Scientist: Let's open on the starting design, a nanobody (VHH) of 118 residues set against a DUF1149 family protein from Enterococcus faecium. Residue numbers run straight along each chain as shown, not by an antibody numbering scheme.

Target sequence: MKVIREKIQVEEFSYFKISYSDGEETILSLTLKKNHEDFYELYLHVYLILENCQFVGTMSQRFSLQAENPTEERQLIYQEISFSLINELLKSFFKLIKCLVYEITEITFDEPGIKLSFIFE

Starting binder sequence: QVQLQESGGGLVQPGGSLRLSCAASGSISSSSHVGWYRQVPGKERELVATILSGGIEIFADSARGRFTISRGNAKNTVYLQMNNLKPEDTAVYYCWSYDKRRGGTDTWGQGTQVTVSS

Structure prediction before any mutation:
């Protein structure tokens, strides 16, 4: 029952300058992909709406599990992935998104960058 | 303890759509995770789609882009909209909830059969 995580991959991350936000909402969603019995990929899909810009992107993180017990662990893994493990993986994604948004908005607007805070904490 | 009841399963042709509903016997806490799993006979139950208590949605890769998940306004209903169905989507679909406040307890419905066949 040990989790081994690889470095986050940024699949895409696009920035769009907009004049105003028109009631659109920020959406974050995840896709879990099982490639092999020992490997999983977690994709975070980002649609981030701010007052004068938006970001659209996808990031991924590969991880594997060291099985110490048989088939029942795989069933529990889906439940653990949907709660405790997802939380830990999300922290890594959020750290990266906060950094990217801060740097891009600082450059674009020539003022201190936007510092995001995510509701899921 | 909340009890879950699925509905909306049935027989549909490939490319078709179904909407599954899950009714809870009471209000599902906002601190609960909710969602849908499916099981093919002889295989393990697998995730289809869930909504975490914070509103983040998780999809299995096979469901992403074809399925959407939502909660009803009264917080006692969970929906799974399934579009562009394929034969490999044939399974028993279970509604699921996980309540952290009650010591991390899973609750499962009894399942509804979805069959995708020409």
């Amino acid at each position: 029952m040990k989790v081994i995580r690889e470095k986050i991959q940024v699949e895409e991350f696009s920035y769009f300058k907009i004049s105003y936000s028109d009631g659109e909402e920020t959406i974050l969603s995840l896709t879990l992909k099982k490639n092999h019995e020992d490997f999983y990929e977690l994709y975070l899909h980002v649609y981030l709406i701010l007052e004068n810009c938006q970001f659209v992107g996808t990031m991924s993180q590969r991880f594997s599990l060291q099985a110490e017990n048989p088939t029942e662990e795989r069933q529990l893994i889906y439940q653990e992935i949907s709660f405790s493990l997802i939380n830990e993986l999300l922290k890594s994604f959020f750290k990266l998104i906060k950094c990217l948004v801060y740097e891009i908005t600082e450059i674009t607007f020539d003022e201190p960058g936007i510092k995001l805070s995510f509701i899921f904490e | 303890q909340v009890q879950l009841q699925e509905s909306g399963g049935g027989l549909v042709q490939p490319g078709g759509s179904l909407r599954l509903s899950c009714a809870a016997s009471g209000s599902i806490s906002s601190s609960s995770h909710v969602g849908w799993y499916r099981q093919v006979p002889g295989k393990e139950r697998e995730l289809v789609a869930t909504i975490l208590s914070g509103g983040i949605e998780i999809f299995a890769d096979s469901a992403r882009g074809r399925f959407t998940i939502s909660r009803g306004n009264a917080k006692n209903t969970v929906y799974l909209q399934m579009n562009n169905l394929k034969p490999e989507d044939t399974a028993v679909y279970y509604c699921w909830s996980y309540d952290k406040r009650r010591g991390g307890t899973d609750t499962w419905g009894q399942g509804t059969q979805v069959t995708v066949s020409s």

Scientist: How does it sit on the target?

Colleague: Every structure and every outcome we discuss is computed; nothing here comes from a measurement, and whether any of these designs really binds is unknown. In the model, the binder's CDR2 runs beside a target strand. Binder residues Glu57 and Phe59 pair with it backbone to backbone, Glu57 with the target's Leu30 and Phe59 with Leu30 and Leu32. Binder Ile56 and Ile58 rest on Leu30, and Ile56 also reaches the target's Phe120. Just past CDR2, the binder's Asp61 pairs by backbone with Leu32 and touches Thr31 and Lys33, while the Arg64 side chain hydrogen-bonds to Ser29, Thr31 and His45. On the other side, His33 in CDR1 and Tyr98 in CDR3 both lie against Phe83, on a target helix.

Scientist: Take CDR2 first. What does the mutation Glu57Val do?

Colleague: This candidate ranks worse than the working design, which stays as it is. Glu57 holds Leu30 through its backbone, and with Val57 the calculation finds no binding arrangement it trusts. Valine has a backbone too, so the listed contact doesn't explain the loss. Losing the negative charge, near a strand that carries lysines, may be part of it.

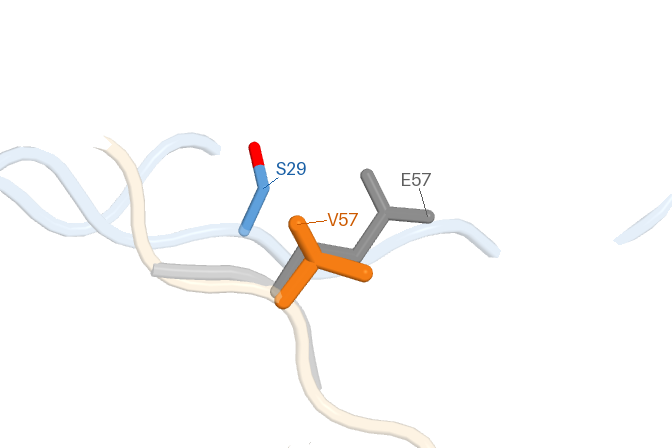
Binder mutation Glu57Val, old side chain gray and new one orange, near the target's Ser29 in blue, with the variant laid onto the earlier design's pose. Here and below, any dashes link polar atoms that lie close in one sampled model; a bond that most other predictions lack is treated as absent in the text.

Scientist: Next, two CDR2 mutations together: Leu52Phe and Ile56Val. One side chain grows and the other shrinks.

Colleague: The pair scores below the working design and is set aside. Leu52 has no steady target contact beforehand, whereas Ile56 covers Leu30 and Phe120. Afterwards neither residue has a reliable placement. Valine may fill the greasy surface less well, and phenylalanine may be too bulky, but this candidate can't separate the two.

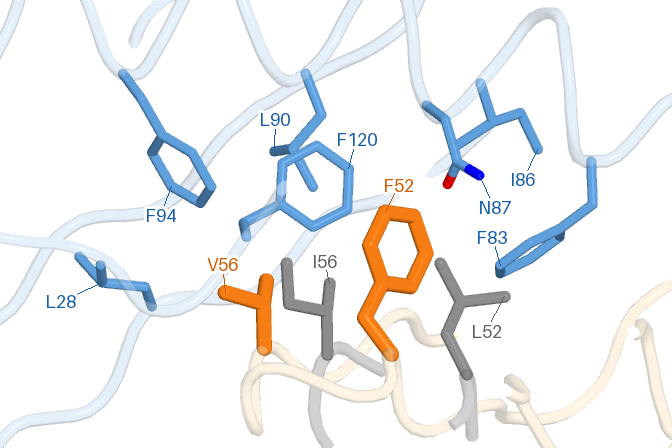
Binder mutations Ile56Val and Leu52Phe beside the target's Leu28, Phe83, Ile86, Asn87, Leu90, Phe94 and Phe120.

Scientist: And Phe59Ile, at the other residue that pairs with the strand?

Colleague: It is predicted to impair binding, so Phe59 stays. That residue's backbone bonds to the target's Leu30 and Leu32, and the model with Ile59 is too uncertain to show whether the pairing survives. Isoleucine could form the same backbone bonds, so the contacts alone don't account for the result. Perhaps the large aromatic ring helps hold the loop in shape.

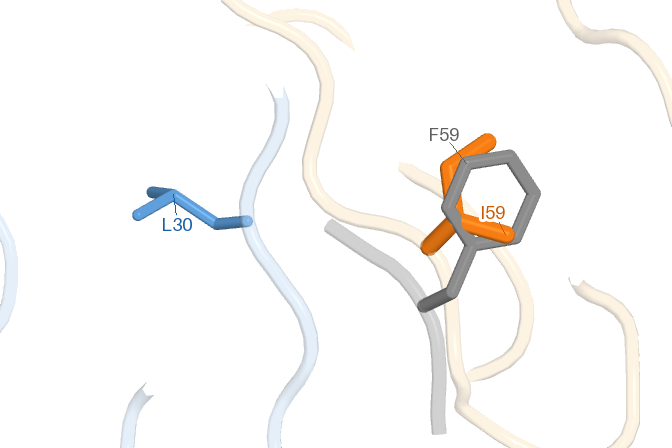
Binder mutation Phe59Ile near the target's Leu30.

Scientist: Now a candidate with one change in CDR2 and one in CDR3: Ile58Asp and Tyr98Asn.

Colleague: The calculation disfavors it, and neither mutation is kept. Before, Ile58 lies on the target's Leu30 and Tyr98 on Phe83; after, no dependable pose emerges. A charged aspartate facing greasy Leu30 is a plausible cost. Still, both contact points change at once, so the blame can't be assigned.

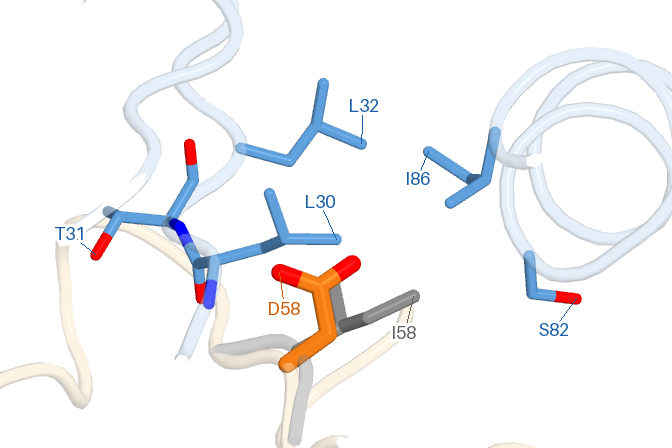
Binder mutation Ile58Asp near the target's Leu30, Thr31, Leu32, Ser82 and Ile86, with the variant laid onto the earlier design's pose.

Scientist: What about Ile56Trp with Lys100Arg?

Colleague: Together they rank worse, and the working design is unchanged. Ile56 sits on Leu30 and Phe120, while Lys100, in CDR3, has no steady contact with the target. Neither new side chain can be placed with confidence. Arginine keeps lysine's positive charge, whereas tryptophan is much larger than isoleucine and may not fit, though the pairing leaves that unproven.

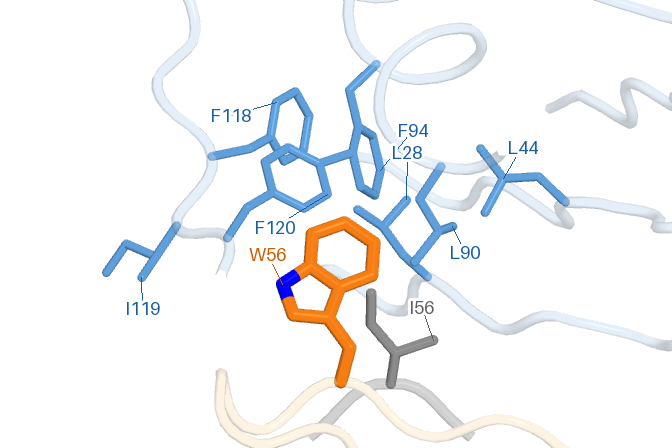
Binder mutation Ile56Trp beside the target's Leu28, Leu44, Leu90, Phe94, Phe118, Ile119 and Phe120.

Scientist: Then a small trim, Ile58Val, on its own.

Colleague: This one is predicted to improve binding, and it becomes the working design. Val58 still rests on the target's Leu30, as Ile58 does, and nearby Ile56 picks up Ser29. Valine is just as greasy but slightly smaller, which may let the loop settle more comfortably against the strand.

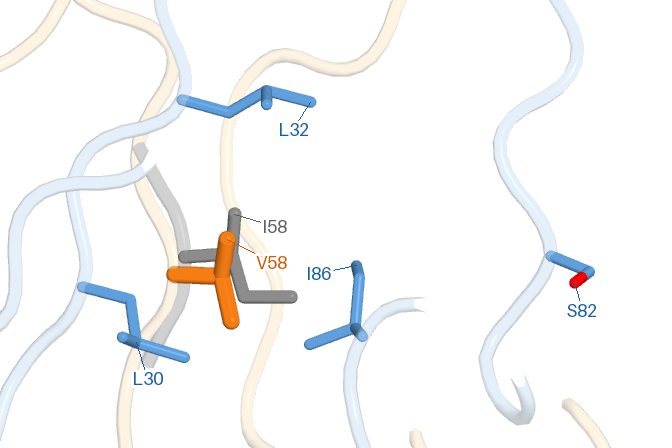
Binder mutation Ile58Val near the target's Leu30, Leu32, Ser82 and Ile86.

Scientist: With valine there now, how does Val58Asn fare?

Colleague: It ranks far worse and is dropped. Val58 lies against the target's Leu30; with Asn58 the model no longer commits to a way of binding. Asparagine is close to valine in size but polar, so the likely trouble is a polar group placed against a greasy leucine.

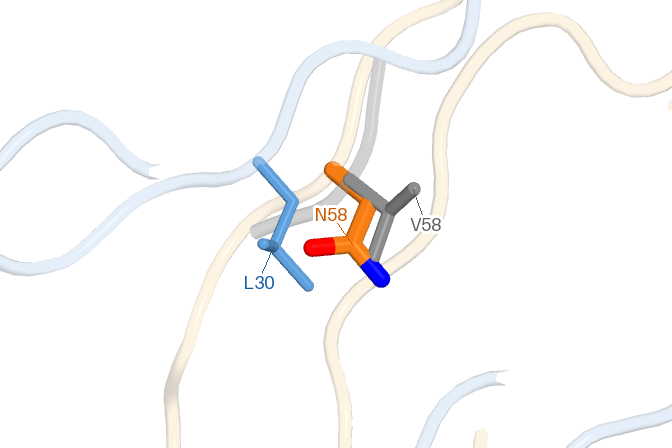
Binder mutation Val58Asn near the target's Leu30, with the variant laid onto the earlier design's pose.

Scientist: Next come His33Leu in CDR1 and Ile56Trp in CDR2, as a pair.

Colleague: The pair is predicted to be strongly damaging, so both original residues remain. His33 touches the target's Phe83, and Ile56 in this working design reaches Leu28, Ser29, Leu30 and Leu90. Neither set of contacts can be confirmed afterwards. Tryptophan's bulk may be hard to fit among those residues, but the leucine changes too, so the cause stays open.

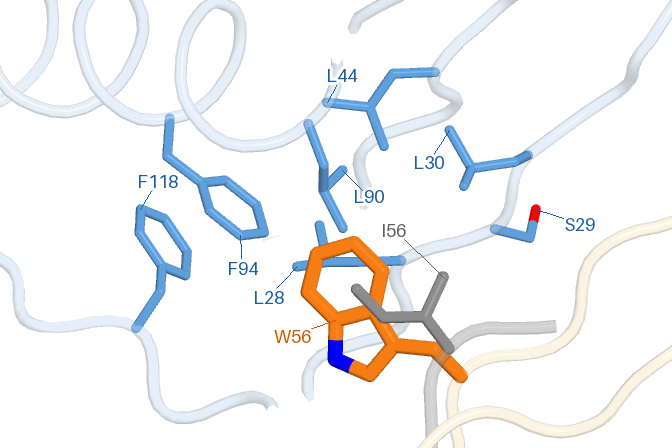
Binder mutation Ile56Trp beside the target's Leu28, Ser29, Leu30, Leu44, Leu90, Phe94 and Phe118, with the variant laid onto the earlier design's pose.

Scientist: How about Ser53Thr together with Tyr98Arg?

Colleague: That candidate scores below the working design and goes no further. Ser53 only grazes the target's Glu121, while Tyr98 lies against Phe83. The mutated version gives no pose worth reading contacts from. Arginine swaps an aromatic ring for a long, positively charged chain, which may suit Phe83 less well, but Ser53Thr can't be ruled out as a contributor.

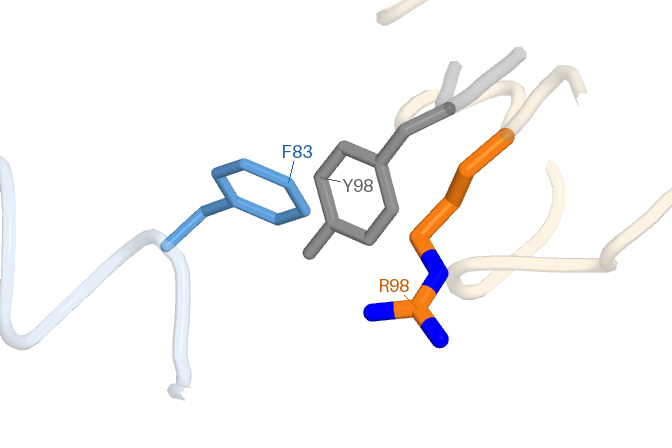
Binder mutation Tyr98Arg near the target's Phe83.

Scientist: Ile56Ala is a single mutation. What does removing most of that side chain do?

Colleague: It ranks far worse, and Ile56 is retained. Isoleucine covers Leu28, Ser29, Leu30 and Leu90 on the target, and with alanine the predicted complex loses its definition. Here nothing else changes, so the effect belongs to this position. Alanine is probably too small to fill the greasy space between strand and helix.

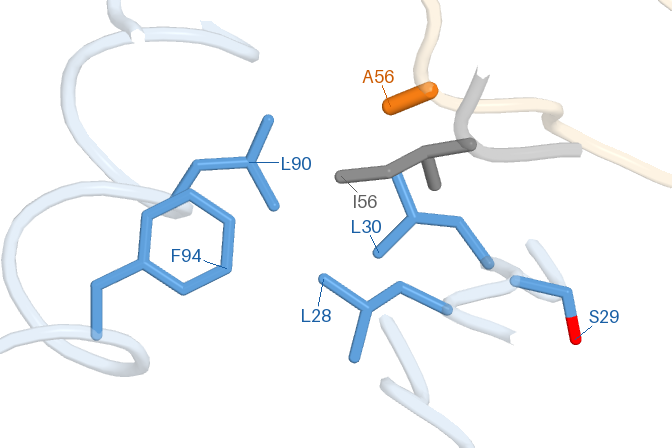
Binder mutation Ile56Ala beside the target's Leu28, Ser29, Leu30, Leu90 and Phe94.

Scientist: Does His33Ala, another cut to alanine, behave the same way?

Colleague: No, the calculation favors it, and Ala33 joins the working design. The small alanine still touches the target's Phe83, as the histidine does, and Ile56 now also meets Phe120. A likely reading is that histidine is larger and more polar than this spot needs, so trimming it eases the fit.

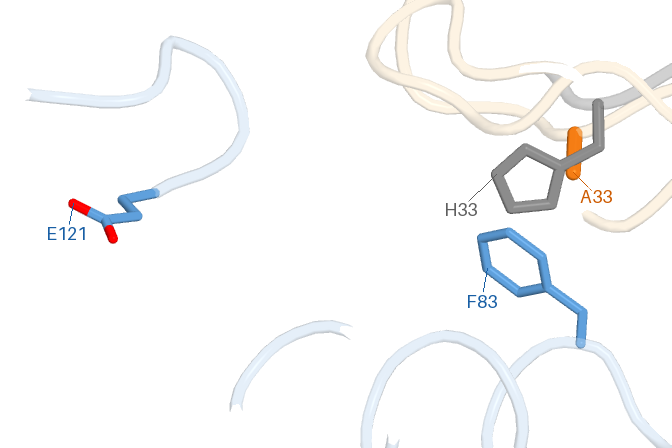
Binder mutation His33Ala near the target's Phe83 and Glu121.

Scientist: Back to the strand-pairing residue. Glu57Gln keeps nearly the same size and removes the charge.

Colleague: It is predicted to be highly damaging, and Glu57 stays. The glutamate's backbone bond to the target's Leu30 can't be confirmed once glutamine is in place. As with Glu57Val, either residue could make that bond, so the contacts don't settle the matter. Both mutations do remove the negative charge, which makes charge a reasonable suspect.

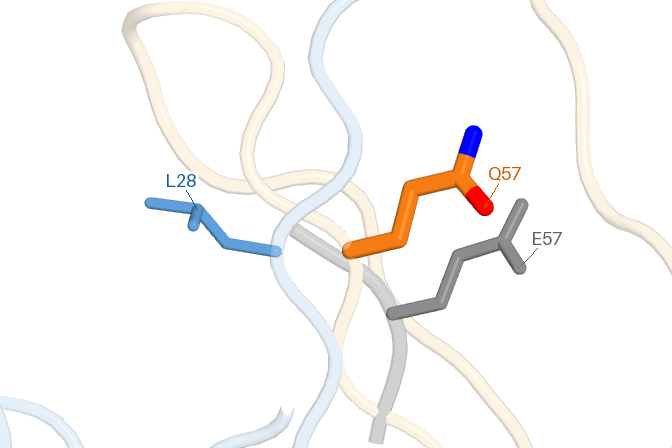
Binder mutation Glu57Gln near the target's Leu28.

Scientist: Another CDR2 pair: Leu52Tyr and Phe59Ile.

Colleague: Together they score far below the working design, which carries on without them. Leu52 now touches the target's Phe83, and Phe59 keeps its backbone bonds to Leu30 and Leu32. With both replaced, the model can't vouch for either link. Phe59Ile already ranks worse alone, so it may contribute, but the share due to the larger, more polar tyrosine is unknown.

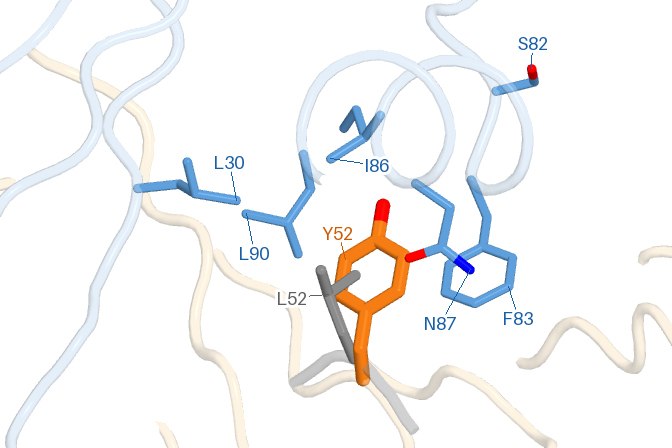
Binder mutation Leu52Tyr beside the target's Leu30, Ser82, Phe83, Ile86, Asn87 and Leu90, with the variant laid onto the earlier design's pose.

Scientist: Ala33Tyr would put an aromatic ring beside Phe83. Does that help?

Colleague: It ranks worse, so alanine is kept. Yet Tyr33 still lies on the target's Phe83 and adds a hydrogen bond to Asn87, so on contacts alone it looks like a gain. The contacts don't explain the result. One possibility is that the large ring crowds a spot where a small residue sits more easily.

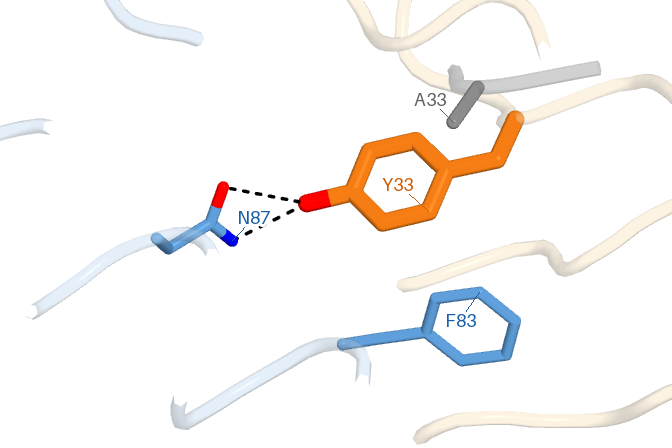
Binder mutation Ala33Tyr near the target's Phe83 and Asn87.

Scientist: Let me put Val58Asn to the current working design, since Ala33 is now in place.

Colleague: The mutation is again predicted to impair binding badly, and Val58 remains. Valine now touches Ile86 on the target's helix as well as Leu30 on its strand, and the asparagine version has no trustworthy pose. The same reasoning fits: a polar side chain is probably a poor match for two greasy neighbors.

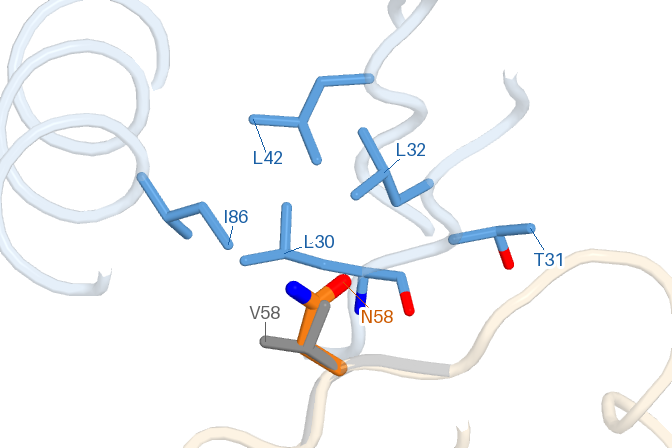
Binder mutation Val58Asn near the target's Leu30, Thr31, Leu32, Leu42 and Ile86, with the variant laid onto the earlier design's pose.

Scientist: Next, Ile56Leu with Tyr98Gly.

Colleague: This candidate ranks far worse, and neither mutation is adopted. Ile56 reaches Leu28, Leu30, Leu90, Phe94 and Phe120, and Tyr98 rests on Phe83; none of this can be read reliably afterwards. Leucine is as greasy as isoleucine but branches differently, while glycine has no side chain to offer Phe83. Either could matter, and the pair doesn't tell us which.

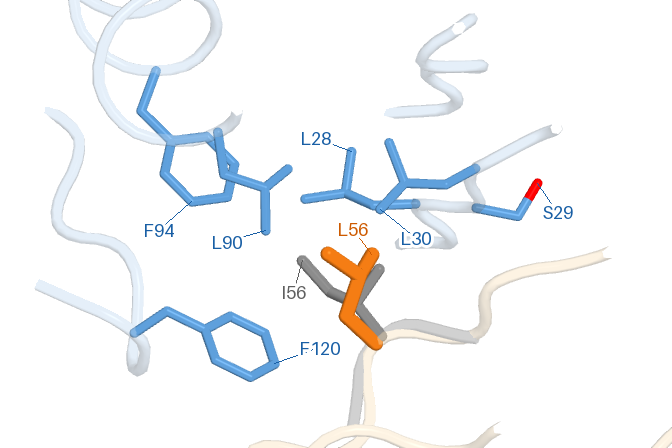
Binder mutation Ile56Leu beside the target's Leu28, Ser29, Leu30, Leu90, Phe94 and Phe120.

Scientist: What if Leu52Phe is made alone?

Colleague: It scores far below the working design, so Leu52 stays. Phe52 keeps the leucine's contact with the target's Phe83 and adds Ile86 and Leu90, while Ile56 lets go of Leu28. More contact at one residue therefore doesn't mean a better prediction. The larger ring may push its neighbor Ile56 off its preferred place, though one lost contact hardly explains so large a drop.

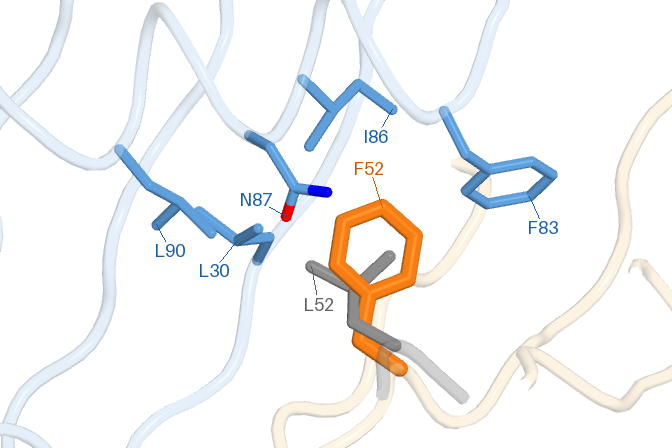
Binder mutation Leu52Phe beside the target's Leu30, Phe83, Ile86, Asn87 and Leu90.

Scientist: Now two CDR3 mutations, Trp96Asn and Tyr98Asp, trading two aromatic residues for smaller polar ones.

Colleague: The pair ranks far better and becomes the working design. Trp96 and Tyr98 both lie on the target's Phe83, and so do Asn96 and Asp98. Around them, binder Tyr37 gains Phe83 and Glu80, Thr50 gains Phe83, and Leu52 gives Phe83 up. Smaller CDR3 side chains may make room for the framework to close in on that phenylalanine. How the benefit divides between the two is unknown.

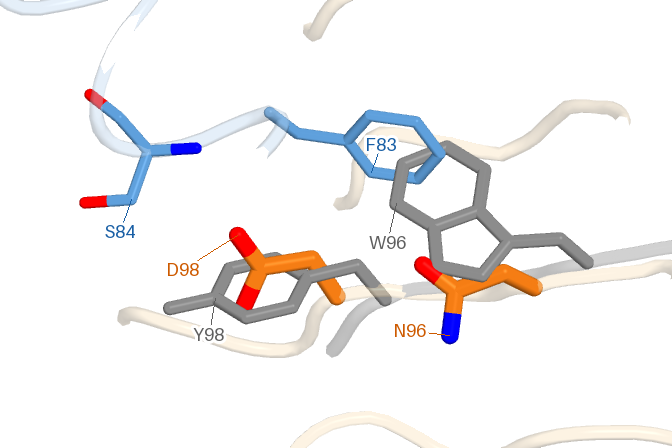
Binder mutations Tyr98Asp and Trp96Asn near the target's Phe83 and Ser84.

Scientist: And Lys100Leu with Asp106Asn, also in CDR3?

Colleague: They are predicted to be advantageous together, and both are carried forward. Lys100 only brushes the target's Asn87, whereas Leu100 settles on Phe83, Ser84 and Asn87. Asp106 has no steady contact before or after its change to asparagine. Elsewhere, binder Leu47 gains Phe83 and Asp98 gains a hydrogen bond to Ser84. A greasy leucine plausibly suits Phe83 better than a charged lysine, but the effect of Asp106Asn isn't isolated.

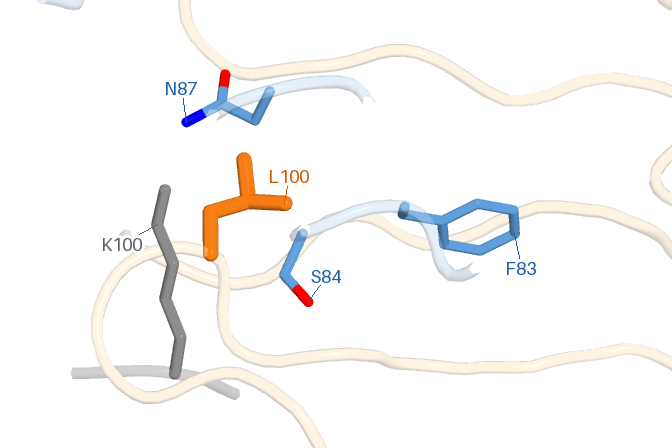
Binder mutation Lys100Leu near the target's Phe83, Ser84 and Asn87, with the old binder laid onto the new pose.

Scientist: Where does that leave the design overall?

Colleague: This last working design is the best of all, and it is predicted to bind far better than the starting one. It carries His33Ala, Ile58Val, Trp96Asn, Tyr98Asp, Lys100Leu and Asp106Asn.

Final binder sequence: QVQLQESGGGLVQPGGSLRLSCAASGSISSSSAVGWYRQVPGKERELVATILSGGIEVFADSARGRFTISRGNAKNTVYLQMNNLKPEDTAVYYCNSDDLRRGGTNTWGQGTQVTVSS

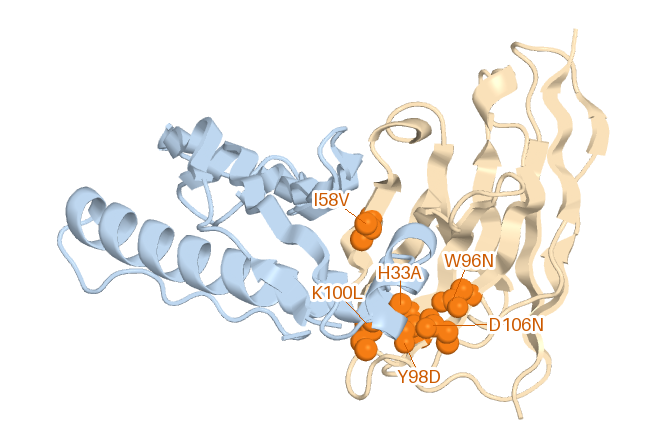
The whole final complex, target pale blue and binder pale orange, with the side chains that differ from the start shown as orange spheres.

Scientist: So what does this target want from a binder?

Colleague: The predictions favor a binder that does two things: lines its CDR2 up with the target's strand around Leu30, and gathers closely around Phe83 on the helix.

Along the strand, position 56 wants isoleucine. Alanine fails there alone; valine, leucine and tryptophan fail only in company, so the case against them is weaker. Position 58 wants a compact greasy residue: valine ranks above isoleucine, asparagine is strongly disfavored both times, and aspartate does poorly as part of a pair. Glu57 and Phe59 are best left alone, even though their listed bonds come from the backbone. Asp61 and Arg64 hold the strand in the final model too, and Glu44 forms a salt bridge with the target's Lys34. None of those three is ever mutated, so their importance is inferred from contacts only.

Around Phe83, the predictions favor modest size. Alanine at 33 ranks above both histidine and tyrosine, and leucine at 52 ranks well above phenylalanine. Asparagine at 96 and aspartate at 98 do well as a pair, with Asp98 also bonding to Ser84. At 98, asparagine, arginine and glycine each appear in losing pairs, so none is judged alone. Leucine at 100 looks useful for its greasy contact, with the doubt that Asp106Asn arrives alongside it.

What to avoid, then, is polar or charged groups against Leu30, too little side chain at 56, and extra bulk at 33 or 52. Added contacts are no guarantee either: Ala33Tyr and Leu52Phe both gain some and still rank worse.